The starting design is an antibody Fv set against Immunity protein 8 from Rhodobacterales, its loops resting on an acidic stretch of the target's strands and loops. Every complex described here is modeled, and every binding outcome is predicted from those models rather than measured.

Target: MDEVTLVKTRLQAGIWEGELYVPDTATDLPEIEVTYLDQPVQGHTLTEDPERDGVWFFRFVVPSEMINDGVQTFLMTERETGRVLNSLSMIAGEGLSEDIRAEMDLLRQELDLLKRAFRRHCVETGSH

Starting design: VH: QVQLVQSGAEVKKPGSSVKVSCKASGGTFKNYYYHWVRQAPGQGLEWIGRILPRTGTTNYNQKFKGRATITADKSTSTAYMELSSLRSEDTAVYYCARGSATSSGALDYWGQGTLVTVSS VL: QIQLTQSPSSLSASVGDRVTITCSASSSVYYIYWYQQKPGKAPKAWIYYTSSLYSGVPSRFSGSGSGTDYTLTISSLQPEDFATYYCQQHNKYSLTFGGGTKVEIK

The two are predicted to dock like this:
């Protein structure tokens, strides 16, 4: 089944960029929301690719005040369904100089928990 | 750039219908919601409904269900709103507006408006 | 369903004044959008996502709020800011506007 997908293309200078693929079979345009700890975060844009039908350039600027010690996770979701299209987890602070692998494993753990929570939500609503 | 050009002013009698057009240019017509919003003289803005031309999906303000019909013609990049069983309180300026890519209800671009006068 | 109440319905202020317009929702909303309308003209998109300015909107305008309570602020009112300002919210099926706030320059 064709579905809307968001694929990361770049993270640079606090800007997360991706491509949104909207299949011709999509029944509606997705409203994309960026959230942090289940609260909306502003500053994303979506621009049509003039060369490829159904492709949109997505851009999200990470708010500087949300870059703190520890792990910060942002979700890119479809607003009406809660479906997680992509995520950004960032690790900041002193630990980066010691063991980057350990901090990446922690980030994967958090991401996996969020993905599992989303899949459980979809199953509980009876959607496919 | 995106431009929405509406049909000209109309004078109608009570009980008749009006169909207002909105021609879009400067974007991919089929991939945006087109909204209709009216404003009676001296009054605020009132949403009538919207259409996504790619799928024909419509949503209407409950107040206008049964009287308003919103359609789109992809070949001419034109959205239409037809309001039937007109009454004097339907006298208003009717606007079309295009929703944004990131939020379908953020009305980024507006047409110039079409005055519809309903009088006997 | 969600009703938006704007306050005040009108105001008069002098050039240079700080002006604040409020928009209260009957229940929690994610975002408020603002529009500026001058007499005889179509509305213009002014603020999106509660606080983001559309291109060309002067930096003296700002938006803020969360939950049910939102504001539009003009930090130093200019003569060209004479207009009516509307707040708006939408969901998947419907869209509602506030009643508008008319700003008049003394």
């Amino acid at each position: 089944m064709d579905e809307v997908t968001l694929v990361k293309t770049r993270l640079q200078a606090g800007i997360w960029e991706g491509e949104l693929y909207v299949p011709d079979t999509a029944t509606d345009l997705p409203e994309i929301e960026v959230t942090y700890l289940d609260q909306p975060v502003q500053g994303h844009t979506l621009t049509e690719d003039p060369e490829r039908d159904g492709v949109w350039f997505f851009r999200f600027v990470v708010p500087s005040e949300m870059i703190n010690d520890g792990v910060q996770t942002f979700l890119m979701t479809e607003r009406e369904t809660g479906r997680v299209l992509n995520s950004l987890s960032m690790i900041a602070g002193e630990g980066l100089s010691e063991d980057i692998r350990a901090e990446m494993d922690l980030l994967r753990q958090e991401l996996d928990l969020l993905k599992r929570a989303f899949r459980r939500h979809c199953v509980e609503t009876g959607s496919h | 750039q995106v431009q929405l050009v509406q049909s000209g002013a109309e004078v109608k009698k009570p009980g008749s219908s009006v169909k207002v057009s909105c021609k879009a240019s400067g974007g991919t017509f089929k991939n945006y919601y087109y909204h209709w919003v009216r404003q009676a003289p001296g009054q605020g803005l009132e949403w009538i409904g919207r259409i996504l031309p790619r799928t024909g999906t419509t949503n209407y303000n409950q107040k206008f269900k049964g009287r308003a019909t919103i359609t789109a013609d992809k070949s001419t990049s034109t959205a239409y709103m037809e309001l039937s069983s007109l009454r004097s309180e339907d006298t208003a300026v009717y606007y079309c507006a295009r929703g944004s890519a990131t939020s379908s209800g953020a009305l980024d671009y507006w047409g110039q408006g079409t005055l519809v006068t309903v009088s006997s | 369903q969600i009703q938006l109440t704007q306050s005040p319905s009108s105001l008069s202020a002098s050039v240079g004044d700080r002006v604040t317009i409020t928009c209260s929702a009957s229940s929690s909303v994610y975002y408020i959008y603002w529009y500026q309308q001058k007499p005889g003209k179509a509305p213009k998109a002014w603020i999106y996502y509660t606080s983001s300015l559309y291109s060309g909107v002067p930096s003296r305008f700002s938006g803020s709020g969360s939950g049910t309570d939102y504001t539009l602020t003009i930090s130093s009112l200019q003569p060209e800011d004479f207009a009516t300002y509307y707040c708006q919210q939408h969901n998947k099926y419907s869209l509602t506007f506030g009643g508008g706030t008319k700003v008049e320059i003394k």

Residues are numbered sequentially along each chain, and the binder's are marked heavy or light. The heavy chain covers target Asp28, Leu46, Glu48, Asp53 and Trp56, while the light chain reaches target Pro40, Gln42, Arg79 and Glu80. Both meet target Glu31. This design is the first reference, and each new design is made from and compared with the reference of the moment.

What follows from heavy S103N, at a CDR-H3 serine that only grazes target Glu31?

Prediction: Computed binding goes down, and the model cannot place the binder reliably. The larger asparagine may fit poorly here.

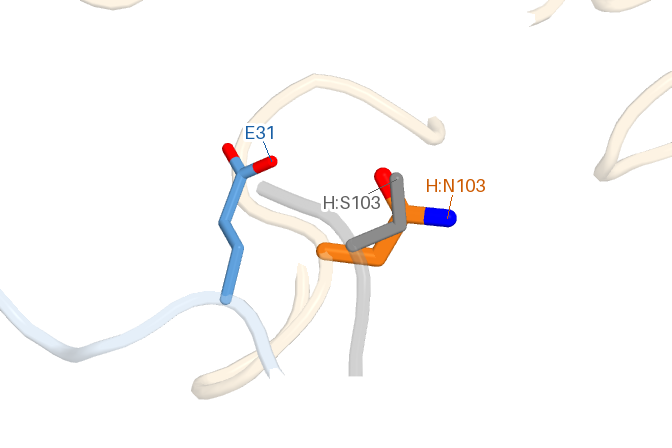
Heavy S103N beside target Glu31, with the old side chain gray, the new one orange and the target blue. Throughout, dashed lines are the polar contacts of just the one model drawn; some don't hold up in repeat predictions, and the text doesn't count them.

Light Tyr30, in CDR-L1, lies against target Arg79. What does Y30R do?

Prediction: The design is expected to be a stronger binder and becomes the reference. Arginine keeps the Arg79 contact and forms a salt bridge with target Glu33, which also gains a hydrogen bond from light Tyr31. Engaging this carboxylate probably explains the gain.

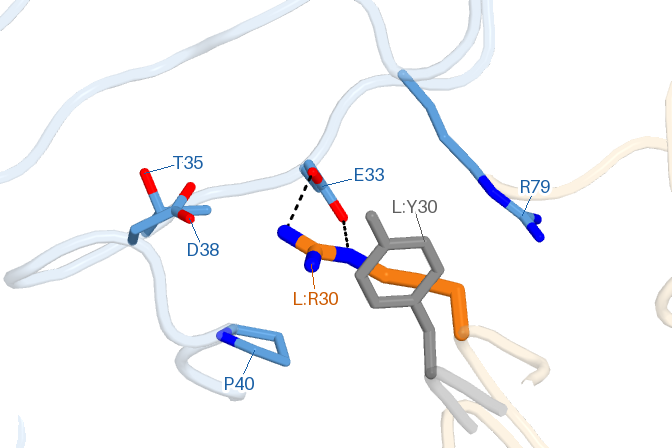
Light Y30R with target Glu33, Pro40 and Arg79.

Heavy Tyr32, in CDR-H1, hydrogen-bonds to target Glu48 and rests against it and Trp56. Light Tyr31 bonds to target Glu33 and touches Pro40. How do heavy Y32K and light Y31R fare together?

Prediction: By the model, the design is far less likely to bind, and no dependable pose emerges. Positive charge apparently cannot replace both rings, even near glutamates, though neither edit can be blamed alone.

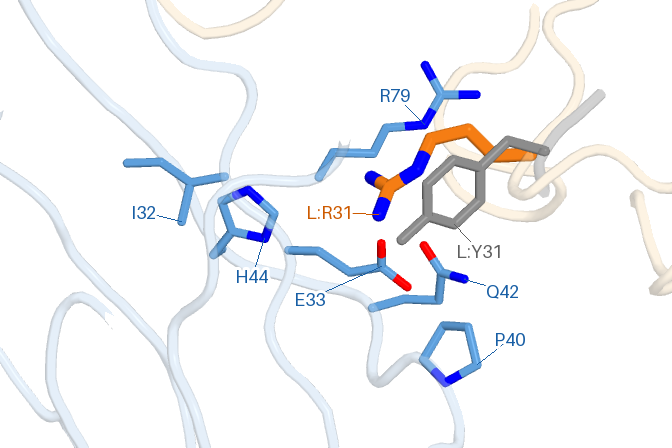
Light Y31R with target Glu33, Pro40 and Arg79.

What about heavy Y32I alone, replacing the tyrosine that meets target Glu48 and Trp56?

Prediction: The edit is predicted to be harmful, leaving the placement uncertain. Isoleucine is hydrophobic but lacks the hydroxyl and flat ring that likely suit these two partners.

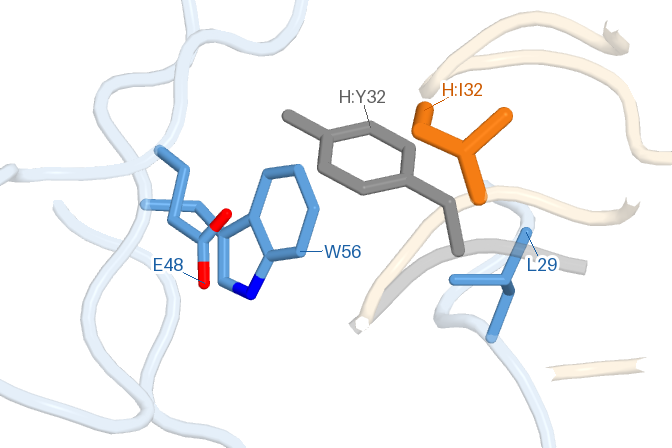
Heavy Y32I with target Leu29, Glu48 and Trp56.

Heavy Lys30, in CDR-H1, forms a salt bridge with target Asp53, and heavy Thr102, in CDR-H3, sits against target Thr45 and Leu46. What comes of K30F with T102S?

Prediction: Computed binding drops sharply, with no settled pose. One edit removes a charge pair and the other a packing methyl group, so either or both could be responsible.

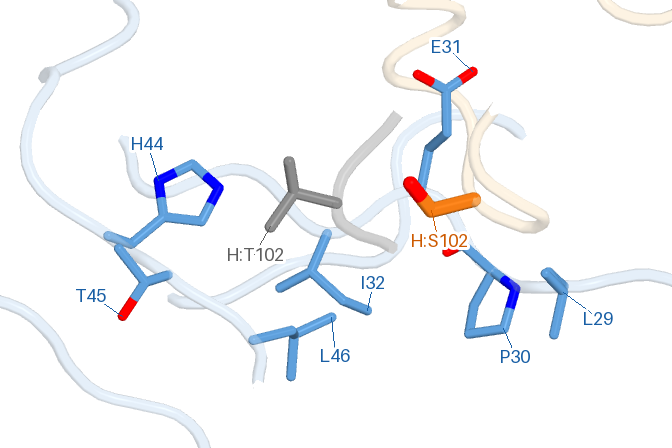
Heavy T102S, overlaid on the reference pose, with target His44, Thr45 and Leu46.

Heavy Arg54, in CDR-H2, hydrogen-bonds to the backbone of target Ala26, while heavy Tyr32 still meets target Glu48 and Trp56. What happens with R54V plus Y32E?

Prediction: A much weaker binder is expected, and its position is unresolved. The new glutamate may repel target Glu48, and valine's side chain cannot donate a hydrogen bond, but their effects are not separated.

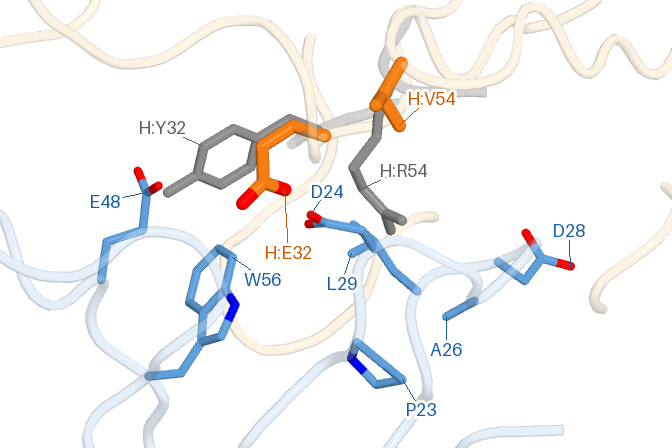
Heavy R54V and Y32E, overlaid on the reference pose, with target Ala26, Glu48 and Trp56.

Heavy Gly27, in CDR-H1, just brushes target Glu48. What is the effect of G27V?

Prediction: The edit is predicted to be harmless but no help, and is not kept. Valine finds no lasting partner, suggesting a peripheral position. Elsewhere, heavy Leu52 loses its packing against target Asp28.

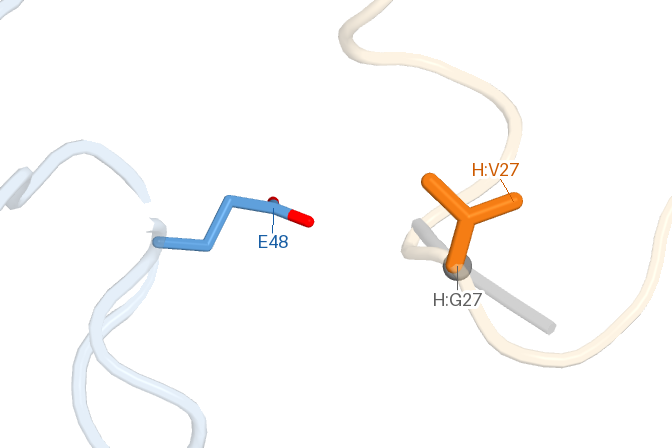
Heavy G27V with target Glu48.

In the reference, heavy Ser104 of CDR-H3 makes only glancing contact with target Glu31. How does S104P fare?

Prediction: Computed binding goes up, making this the reference. Proline nestles against target Leu29 and Glu31. Light Tyr49 gains a hydrogen bond to target Glu31 and packing with Gln42, and light Tyr31 settles against target Glu33, although heavy Thr102 loses its packing with target Thr45 and Leu46. Proline restricts the backbone and may hold the loop in a useful shape.

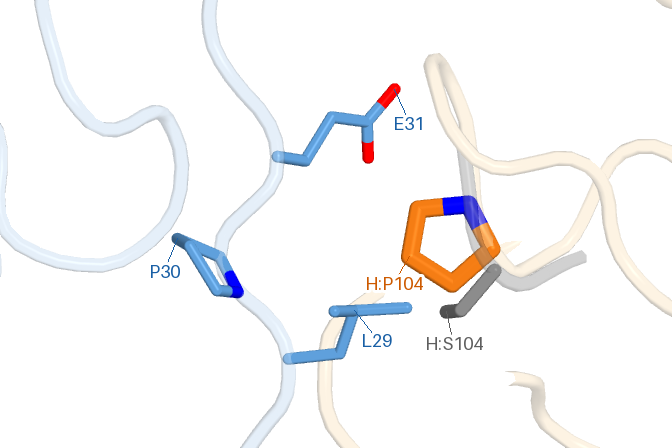
Heavy S104P with target Leu29, Pro30 and Glu31.

Heavy Asn31, in CDR-H1, hydrogen-bonds to target Glu48 and leans on Trp56. What does N31T do?

Prediction: Binding is far less likely, by the model, which offers no trustworthy pose. Threonine is also polar, but its shorter, branched side chain may not reach where the amide does.

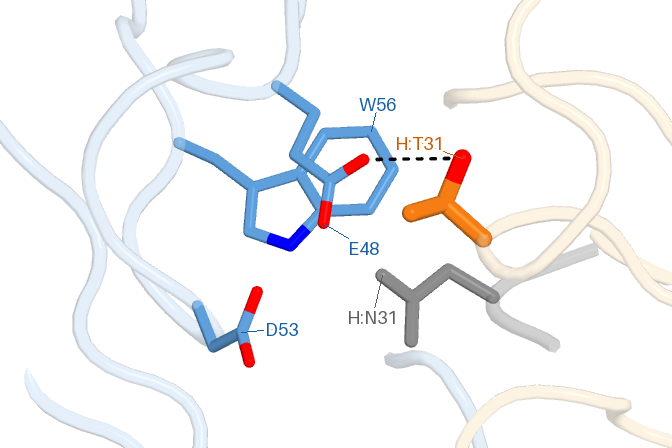
Heavy N31T with target Glu48, Asp53 and Trp56.

In CDR-H3, heavy Ala101 touches target Trp56, and heavy Thr102 skims target Glu31, Ile32 and His44 through Leu46. What results from A101V with T102F?

Prediction: The pair is predicted to be very harmful, and no clear arrangement emerges. Two larger side chains may crowd the loop against the target's strands, though each one's share is unknown.

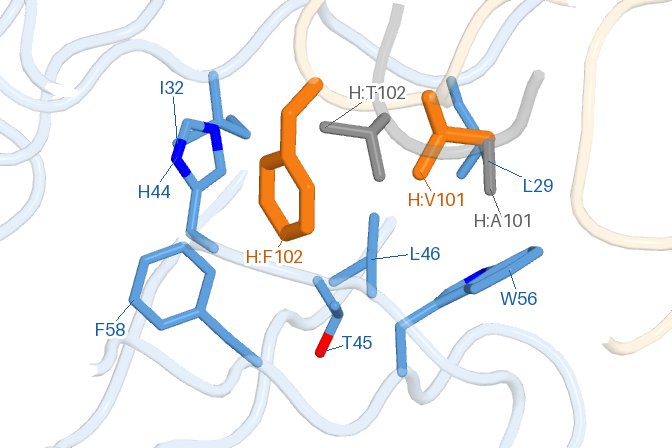
Heavy A101V and T102F with target His44, Leu46 and Trp56.

Light Tyr31 bonds to target Glu33 and lies against it and Pro40, while light Asn91, in CDR-L3, scarcely reaches target Glu80. What about Y31N with N91M?

Prediction: Computed binding falls steeply, and the pose is uncertain. Losing the tyrosine's contacts is a plausible cause, but the methionine may contribute.

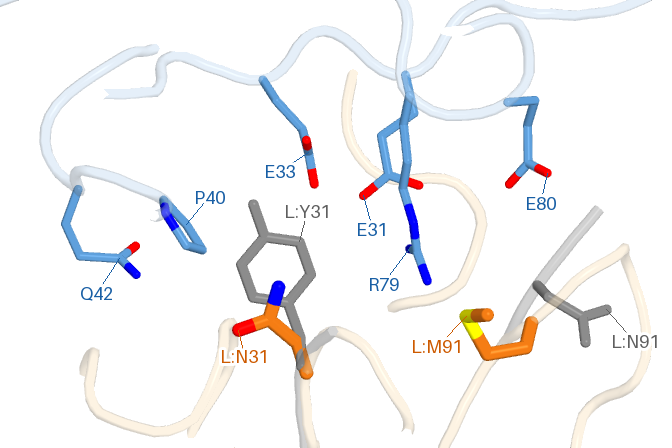
Light Y31N and N91M, overlaid on the reference pose, with target Glu33, Pro40 and Glu80.

Heavy Leu52, in CDR-H2, rests against target Asp28. What follows from L52G?

Prediction: Computed binding is about level, so the reference stays. Glycine hardly meets Asp28, heavy Tyr33 loses its hydrogen bond there, and packing against target Leu29 thins. New contacts may compensate: heavy Thr55 and the heavy Arg54 backbone bond to Asp28, and heavy Lys30 pairs with target Asp24.

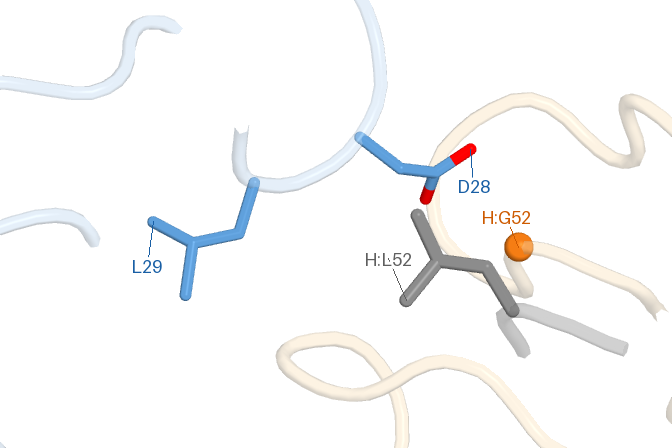
Heavy L52G with target Asp28 and Leu29.

How does light Y31H fare alone, changing the ring that contacts target Glu33 and Pro40?

Prediction: The design is expected to be a far weaker binder, without a reliable pose. Histidine is aromatic but shorter, which suggests that tyrosine's reach and hydroxyl matter.

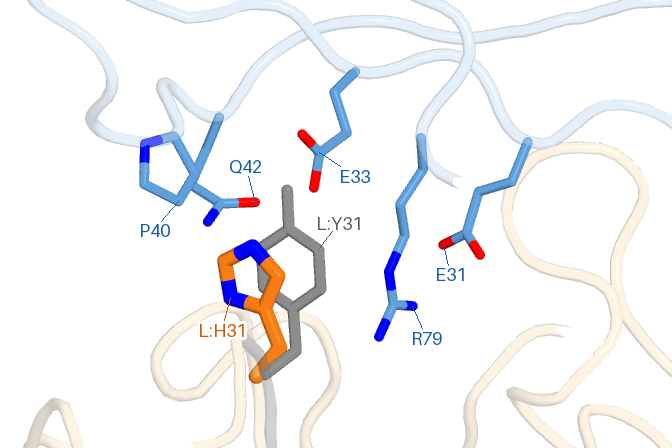
Light Y31H, overlaid on the reference pose, with target Glu33 and Pro40.

Light Arg30 forms a salt bridge with target Glu33. What does R30Y do in the present reference?

Prediction: Computed binding goes down a long way. Tyrosine lies against target Glu33 and Pro40 but cannot pair charges. Light Tyr31 also loses its packing with Glu33, and light Tyr49 its bond to target Glu31. Both directions of this swap point to the value of the salt bridge.

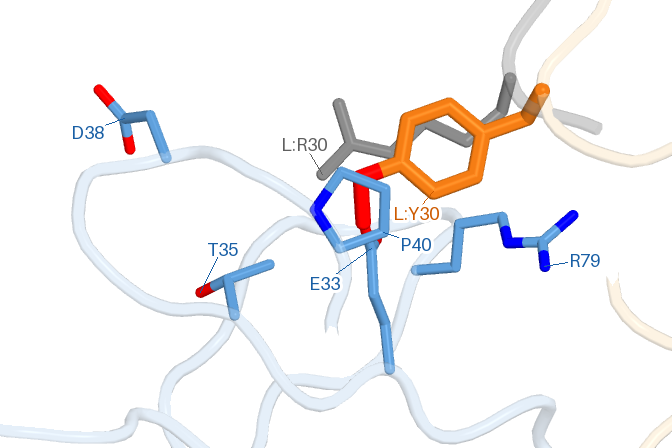
Light R30Y with target Glu33, Pro40 and Arg79.

Heavy Thr55, in CDR-H2, touches target Thr27, and light Tyr33, in CDR-L1, grazes target Glu31 and Arg79. What comes of heavy T55F with light Y33F?

Prediction: The design is far more likely to bind, by the model, and becomes the reference. Heavy Phe55 spreads across target Val22 and Ala26 through Leu29, while light Phe33 has no consistent target contact. Heavy Asn31 and Leu52 gain packing with target Glu48 and Leu29 respectively, whereas heavy Tyr32 and Ala101 lose it with target Trp56, and heavy Tyr33 with Leu29. The broad cover from heavy Phe55 is a plausible cause, but neither edit is tested alone.

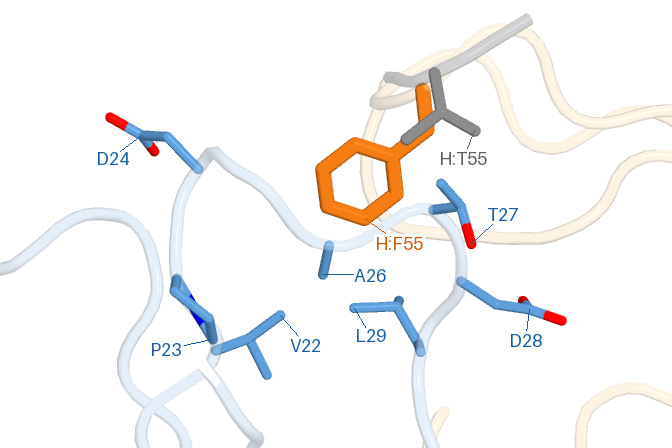
Heavy T55F with target Val22, Ala26, Thr27, Asp28 and Leu29.

Heavy Asn31 bonds to target Glu48 and touches it and Trp56. Light Lys92, in CDR-L3, lies along target Glu80 and bonds to it through the binder's backbone. What happens with heavy N31L plus light K92Y?

Prediction: Together they are predicted to be very harmful, and the binder cannot be placed with confidence. Losing the amide near Glu48, the positive charge near Glu80, or both may explain it.

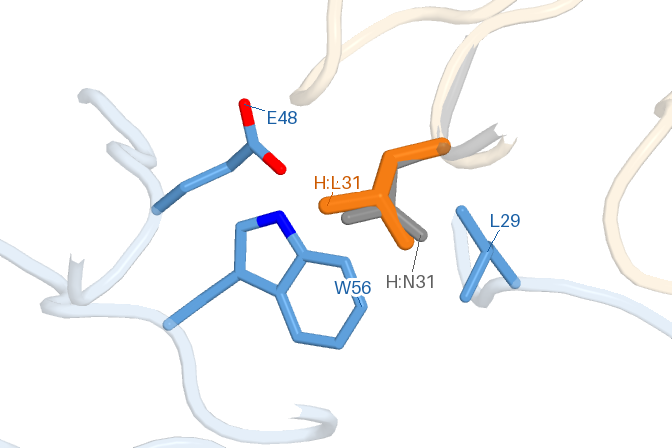
Heavy N31L, overlaid on the reference pose, with target Leu29, Glu48 and Trp56.

The best design overall carries heavy S104P and T55F with light Y30R and Y33F. It is expected to be a far stronger binder than the start, and its interface is modeled with confidence.

Final design: VH: QVQLVQSGAEVKKPGSSVKVSCKASGGTFKNYYYHWVRQAPGQGLEWIGRILPRFGTTNYNQKFKGRATITADKSTSTAYMELSSLRSEDTAVYYCARGSATSPGALDYWGQGTLVTVSS VL: QIQLTQSPSSLSASVGDRVTITCSASSSVRYIFWYQQKPGKAPKAWIYYTSSLYSGVPSRFSGSGSGTDYTLTISSLQPEDFATYYCQQHNKYSLTFGGGTKVEIK

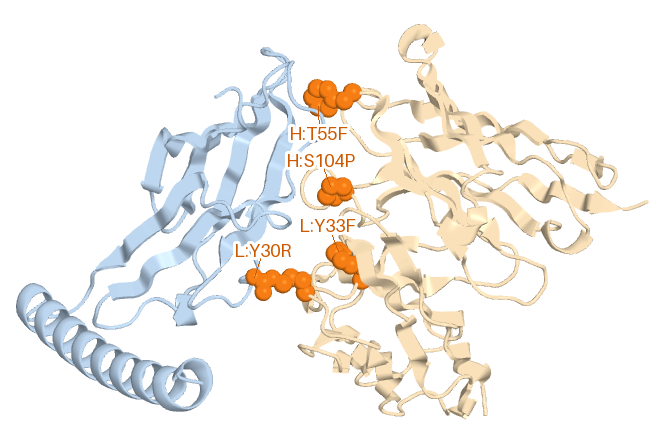
The final complex, with the target pale blue, the binder pale orange and side chains that differ from the start as orange spheres.

The predictions favor a binder that meets this target's carboxylates with well-placed hydrogen-bond donors and positive charges. On the light chain, that means arginine at 30 and tyrosine at 31 for target Glu33 and Pro40. On the heavy chain, it means asparagine at 31 and tyrosine at 32 around target Glu48 and Trp56, and a small serine at 103 with a rigid proline at 104 by target Glu31. Phenylalanine at heavy 55, covering the target loop around Thr27, is favored in company with light Phe33.

Paired edits suggest, less firmly, keeping heavy Lys30, heavy Arg54 and light Lys92 basic, and heavy 101 and 102 small. Heavy 27 and 52 each tolerate the one edit tried, without predicted gain. The predictions argue against shortening or replacing heavy Asn31 and the two key tyrosines, adding bulk at heavy 101 to 103, and giving up the salt bridge to target Glu33.